Tuning a minibinder against a DUF1851 protein

The starting design is a 66-residue minibinder that rests three helices against the strands, loops and a helix of its target, a DUF1851 domain-containing protein. All structures and outcomes here are computed predictions, and real binding may differ.

Target: MIGSAQWIEHRRGDGELLGWMAPEGDGFVVIDLLGRTRSDEVDWLTAEETLEEIGLGFLADPFELRLSDGRWLPVRIAELSPESIRVTRDDWGAADIEEREFSLPFPIPEVLRPKLN

Starting binder: PSLPETYELIMRALERIAARSSDEEFIRRLVFDYNTGDAIMREGLMRFLRRHPGYERLFEAAMAAQ

Predicted complex (target, then binder):
């Protein structure tokens, strides 16, 4: 697990959290709001620029969640915090399961991945 | 890295940014970083200012004016 205690928050000018810059070697790596590492070791300004370029639009992208039976269920991010990632079904009920929402750990687990990427 | 190493990385980054900015632009960034930052950012910033009395005076004036 990445040591989030030393992660440095980076916010947009309107105060919205974009993610973190985590110290690594002689610089920083970029961590997005799902806890994914999005860069190699870069300097401070580059890390800030990278978070600004990534933005928050990816949170609206389609994702898929691996079920216990091995199937990949289409889902969307519903709620995000440093404690958990909540997703909701985006399969229009096609899968024969009862659950409509799933609560997942932060950072993003391997069972949750972007759809088509 | 350790906390002291992280603070050193922050201070070095701020020195590089300062070298590429006007004083007005740089102080505006410091005020923003302080107001929005977490404890690590604030401590790194304070350590930077203690090494740079000129910026420290400008920062204190800007903070008092907000």
């Amino acid at each position: 697990m990445i040591g989030s205690a030393q992660w440095i928050e980076h916010r947009r000018g309107d105060g919205e959290l974009l993610g973190w810059m985590a110290p690594e070697g002689d610089g920083f790596v970029v961590i997005d709001l799902l806890g994914r590492t999005r860069s190699d070791e870069v300097d401070w300004l580059t890390a800030e620029e990278t978070l600004e370029e990534i933005g928050l639009g990816f949170l609206a992208d389609p994702f898929e969640l691996r079920l216990s039976d091995g199937r990949w269920l289409p889902v969307r991010i519903a709620e995000l915090s440093p404690e958990s990632i909540r997703v909701t079904r985006d399969d229009w009920g096609a899968a024969d399961i009862e659950e409509r929402e799933f609560s997942l750990p932060f950072p993003i687990p391997e069972v949750l991945r972007p759809k088509l990427n | 890295p350790s906390l002291p190493e992280t603070y050193e990385l922050i201070m070095r980054a701020l020195e590089r940014i300062a070298a590429r900015s006007s004083d007005e632009e740089f102080i505006r960034r410091l005020v923003f970083d302080y107001n929005t930052g977490d404890a690590i950012m604030r401590e790194g910033l304070m350590r930077f200012l203690r090494r740079h009395p000129g910026y420290e005076r400008l920062f204190e004036a800007a903070m008092a004016a907000q």

The binder's opening residues sit beside target Gln6 and Pro23. Its Ile10, Ala13, Ile17 and Met41 gather around target Trp44, forming a hydrophobic patch that also takes in target Ile8 and Leu45. From the second helix, binder Arg29 and Asp33 both face target Glu48. Each round mutates the best binder so far, called the parent.

Round 1 makes D38N in a binder loop, where Asp38 only grazes target Trp7, Ile8 and Glu9. The mutation is predicted to strengthen binding and is kept. Asn38 hydrogen-bonds to the target backbone at Trp7 and rests against Glu9, while binder Thr36 gains packing and a backbone hydrogen bond with target Arg11. The amide probably helps because it can donate a hydrogen bond and puts no negative charge beside the glutamate.

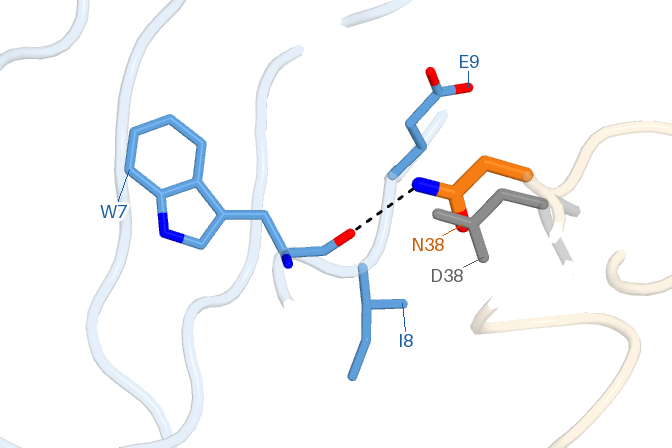
D38N, with the old side chain in gray, the new one in orange, and target Trp7, Ile8 and Glu9 in blue. Throughout, dashed lines are the polar contacts of just the one model drawn; the text goes by what most predictions agree on, which may be fewer bonds.

Round 2 tries P1R/T6V/N38D. Binder Pro1 and Thr6 both touch target Pro23 and hydrogen-bond to Gln6, the proline through its backbone, while binder Asn38 holds target Trp7. The modelled hold becomes far looser. Arg1 keeps the backbone bond but leaves the target's proline, Val6 offers only packing, and Asp38 gives up the previous round's gains. Lost hydrogen bonds are a plausible cause, though no single mutation can be blamed.

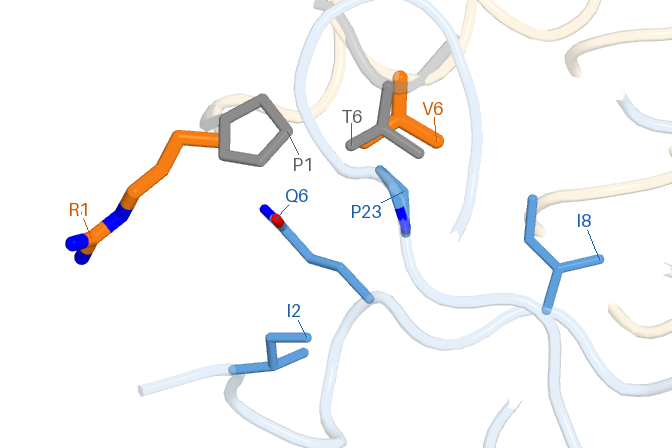
P1R and T6V beside target Ile2, Gln6, Ile8 and Pro23.

Round 3 puts R29P/F32R into the second helix, where Arg29 forms a salt bridge with target Glu48 and Phe32 lies against target Arg11 and Gly13. The predicted verdict on binding is much worse. The variant cannot be placed reliably, so its contacts are unknown. Proline may disrupt the helix, and the new arginine may be repelled by target Arg11.

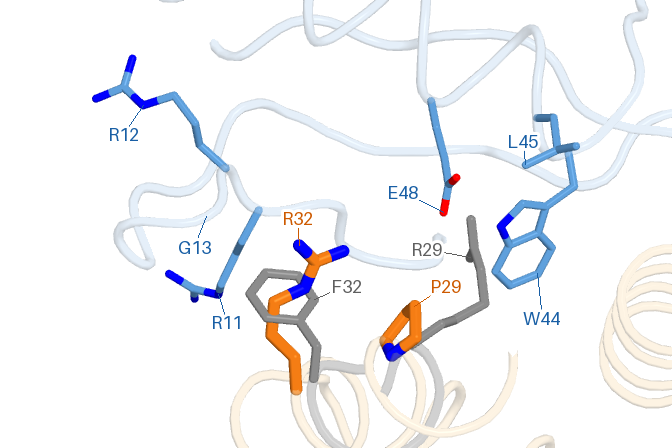
R29P/F32R laid onto the parent's pose, near target Arg11, Gly13, Trp44 and Glu48.

Round 4 tests F32Y, adding a hydroxyl to the ring that touches target Arg11 and Gly13. This is predicted to weaken binding. Tyr32 hydrogen-bonds to the backbone of target Arg12, but binder Leu9 loses a contact with target Phe28. The new bond may come at the price of a poorer fit elsewhere.

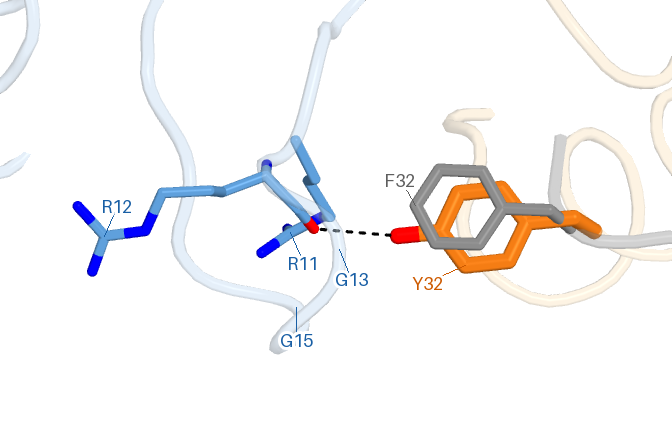
F32Y beside target Arg11, Arg12, Gly13 and Gly15.

Round 5 brings G37R/I40V. Binder Gly37, in a loop, has no steady partner, and Ile40, in the third helix, touches target Gln6 and Ile8. The pair leaves the predicted hold looser. Arg37 hydrogen-bonds to target His10 and the Glu9 backbone, lies against Trp44 and pairs with Glu48. Val40 keeps the isoleucine's partners, while binder Leu9 again loses target Phe28. With so much apparently gained, the contacts do not readily explain the result.

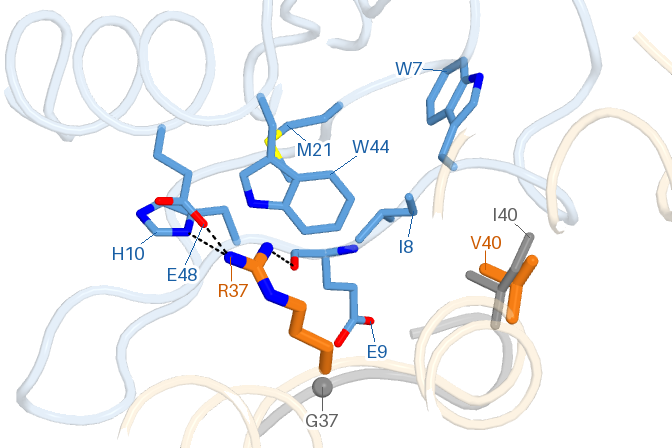
G37R/I40V among target Ile8, Glu9, His10, Trp44 and Glu48.

Round 6 makes T6I in the first helix, where Thr6 hydrogen-bonds to target Gln6 and touches Pro23. Computed binding worsens sharply. Ile6 touches both but makes no hydrogen bond, and binder Pro1, Leu3 and Leu9 lose their packing with target Pro23, Gln6 and Phe28, respectively. The small, polar threonine seems to seat this whole end of the binder.

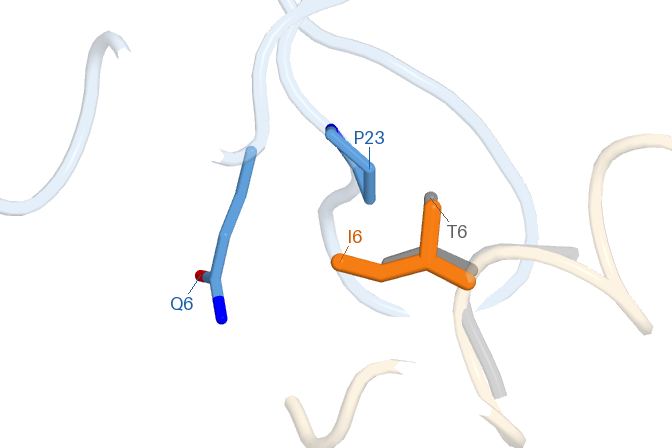
T6I beside target Gln6 and Pro23.

Round 7 combines I10F/T36W/N38Y. In the parent, Ile10 sits against target Ile8 and Trp44, Thr36 holds target Arg11, and Asn38 meets target Trp7 and Glu9. The combination is expected to weaken binding greatly, and no dependable bound arrangement emerges. The aromatic side chains may be too bulky for these sites, but their effects cannot be separated.

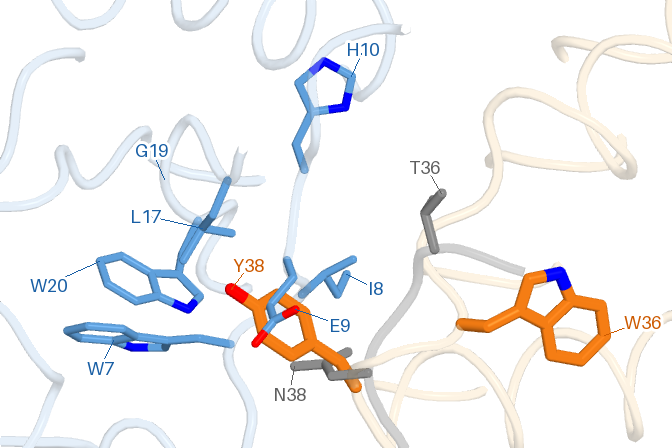
T36W and N38Y laid onto the parent's pose, near target Trp7, Ile8, Glu9 and His10.

Round 8 tries S2T/F32L/T36E. Binder Ser2 only brushes target Gln6, Phe32 touches target Arg11 and Gly13, and Thr36 has its backbone hydrogen bond with that arginine. The predicted hold is far looser, and the binder's position becomes uncertain. A glutamate near an arginine looks attractive on paper, but there are no trustworthy contacts to explain what happens.

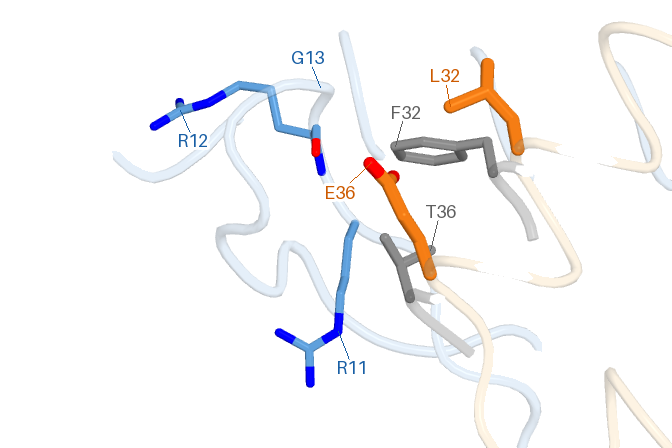
F32L and T36E with target Arg11, Arg12 and Gly13.

Round 9 makes P1L/R29K/T36S, changing the binder residues that meet target Gln6 and Pro23, Glu48, and Arg11, respectively. Predicted binding improves, and this becomes the parent. Each replacement keeps the old contacts, and Lys29 also leans on target Trp44. Binder Leu9 gains target Pro23 and Gly27, and binder Ala13 gains target Phe28. A snugger first helix may be the reason, though the credit belongs to the set.

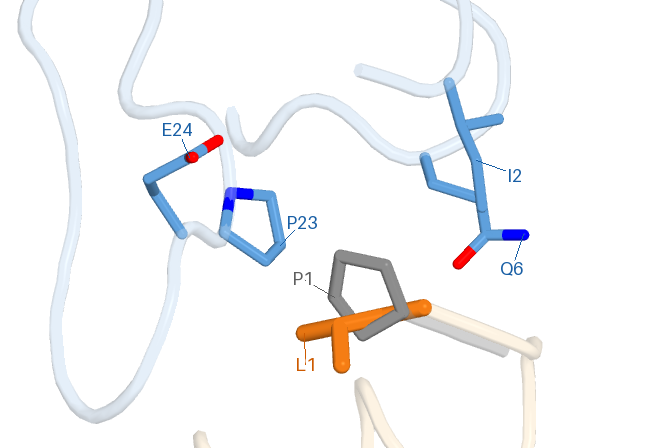
P1L beside target Ile2, Gln6, Pro23 and Glu24.

Round 10 tests I17V/D33E. Binder Ile17 covers target Trp44 and Leu45, while Asp33 sits near the like charge of target Glu48. The pair is predicted to weaken binding greatly. Val17 keeps the same partners and Glu33 the same repulsion. Binder Ser36 loses its packing with target Arg11, although binder Arg20 gains a salt bridge to target Asp43. Possibly valine covers the patch less fully, or the longer acid aggravates the charge conflict.

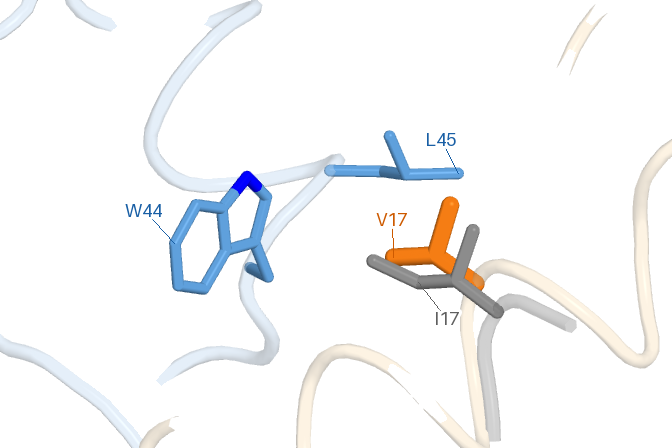
I17V beside target Trp44 and Leu45.

Round 11 makes N38S, replacing the asparagine that bonds to the backbone of target Trp7 and rests on Glu9. The modelled hold loosens. Ser38 merely skims the tryptophan. Serine can donate a hydrogen bond too, but is probably too short to make this one.

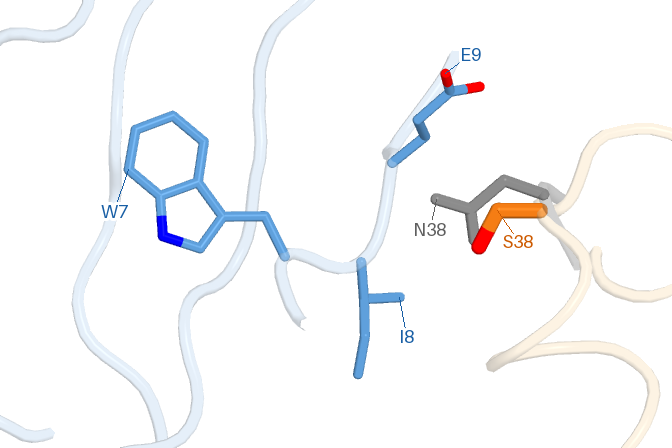
N38S beside target Trp7, Ile8 and Glu9.

Round 12 tries F32L/M41L. In this parent Phe32 touches target Gly13, and Met41 lies against target Ile8 and Trp44. Predicted binding stays about level, and the parent is retained. Leu41 keeps the methionine's partners, Leu32 makes no steady contact, and binder Leu9 loses target Pro23. Unless the mutations offset each other, the ring at 32 seems dispensable and leucine adequate at 41.

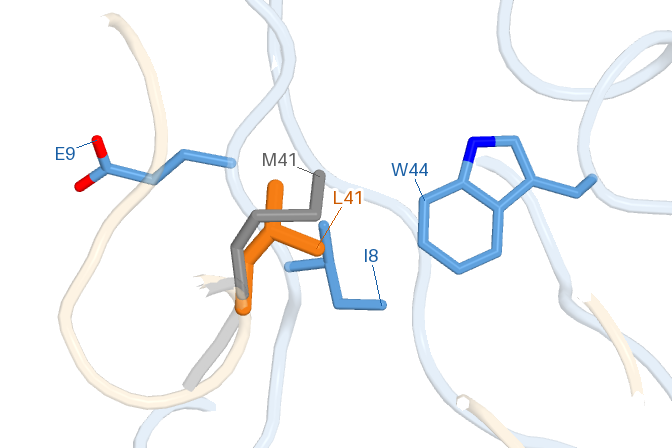
M41L beside target Ile8, Glu9 and Trp44.

Round 13 places L3A/T6I/A13V along the first helix. Leu3 touches target Gln6, Thr6 meets target Gln6 and Pro23, and Ala13 sits against target Phe28 and Trp44. The set is expected to weaken binding severely, and it yields no reliable placement. T6I was already very costly alone in an earlier parent, so this says little about the other two mutations.

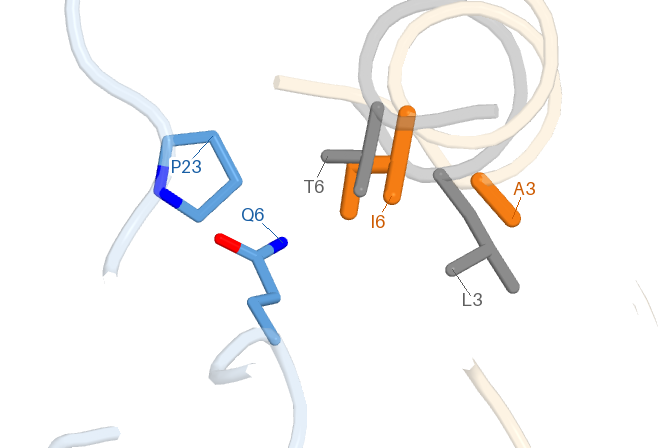
L3A and T6I with target Gln6 and Pro23.

Round 14 combines L9R/I17Y/S36E. Binder Leu9 spreads across target Pro23, Asp26, Gly27 and Phe28, Ile17 covers target Trp44 and Leu45, and Ser36 holds target Arg11. The computed hold is far looser. Tyr17 and Glu36 keep their predecessors' contacts, but Arg9 trades its packing for a hydrogen bond to the backbone of target Gly25, and binder Thr6 leaves target Pro23. Binder Arg16 and Arg20 gain polar links to target Asp26 and Asp43, respectively. The lost packing may outweigh these, since exposed polar groups must compete with water.

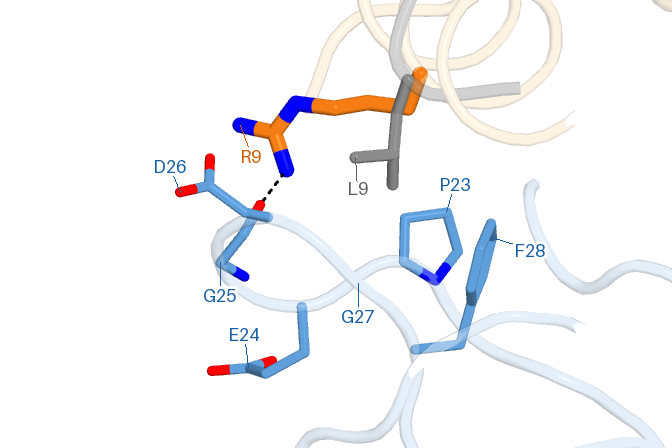
L9R beside the target stretch from Pro23 to Phe28.

Round 15 makes L9Y/A13Y, at the leucine lying along the target's Pro23 loop and the alanine facing target Phe28 and Trp44. The predicted verdict is much worse, with no clear position for the binder. A tyrosine may not fit where alanine's methyl group sat, though either mutation could be responsible.

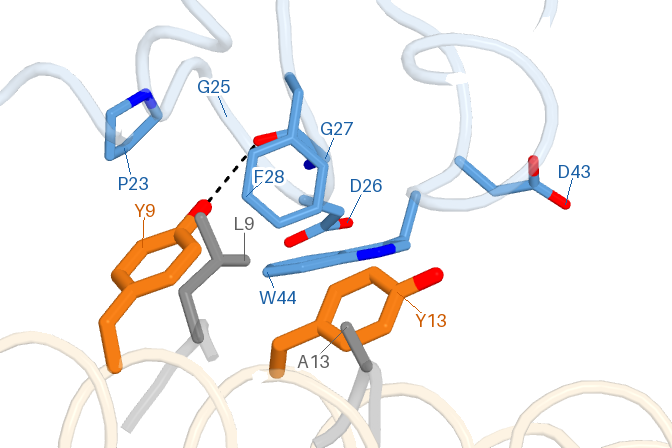
L9Y/A13Y with target Pro23, Asp26, Phe28 and Trp44.

Round 16 tries L1P/D33Y. Binder Leu1 touches target Pro23 and makes a backbone hydrogen bond to Gln6, while binder Asp33 still faces target Glu48. The pair is predicted to strengthen binding and is kept. Pro1 makes the same contacts as the leucine, and Tyr33 both packs against and hydrogen-bonds to target Trp44 and Glu48. Binder Leu14 and Lys29 lose contact with that tryptophan, and binder Leu9 with target Gly27. Replacing a repelled acid with a neutral, hydrogen-bonding ring is a likely explanation, although D33Y is not tested alone.

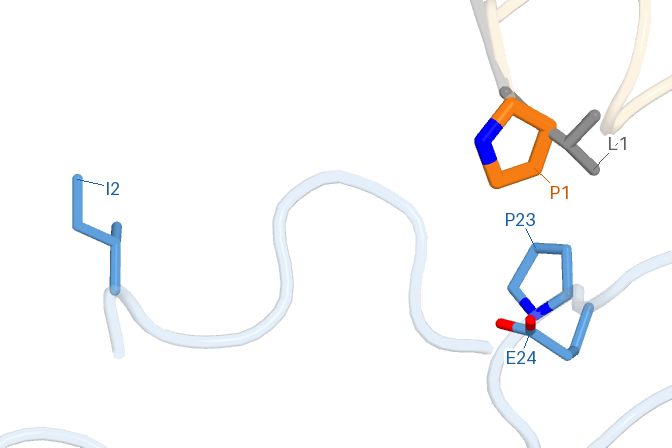
L1P beside target Ile2, Pro23 and Glu24.

This variant is the best overall. With proline restored at position 1, it differs from the start by R29K/D33Y/T36S/D38N. It is predicted to bind far better than the starting design, and its interface is modelled with confidence.

Final binder: PSLPETYELIMRALERIAARSSDEEFIRKLVFYYNSGNAIMREGLMRFLRRHPGYERLFEAAMAAQ

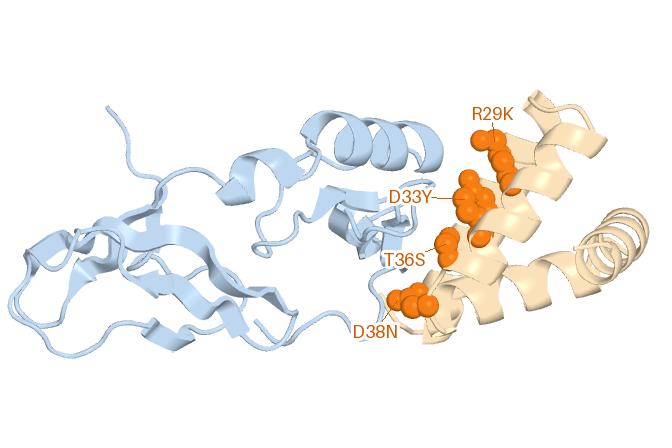
The final complex, with the target in pale blue, the binder in pale orange, and the side chains that differ from the start as orange spheres.

The predictions favor a binder that covers target Trp44 and its neighbors with aliphatic side chains: isoleucine at 10 and 17, a small alanine at 13, and methionine or perhaps leucine at 41. Binder Leu9 extends that cover toward target Pro23 and Phe28. Around this patch they favor neutral hydrogen-bonding residues, with Thr6 for target Gln6, Asn38 for the backbone of target Trp7, and Tyr33 for target Trp44 and Glu48. A small serine or threonine at 36 suits the backbone contact with target Arg11.

They argue against a hydrophobic replacement for binder Thr6, an acid or a shorter side chain at 38, and tyrosine at 32. Less certainly, because the mutations came in groups, they disfavor an acid at 33 or 36, proline at 29, arginine at 9, and bulky rings along the first helix. An added hydrogen bond or salt bridge is no guarantee of tighter predicted binding, so it pays to check what packing is lost elsewhere.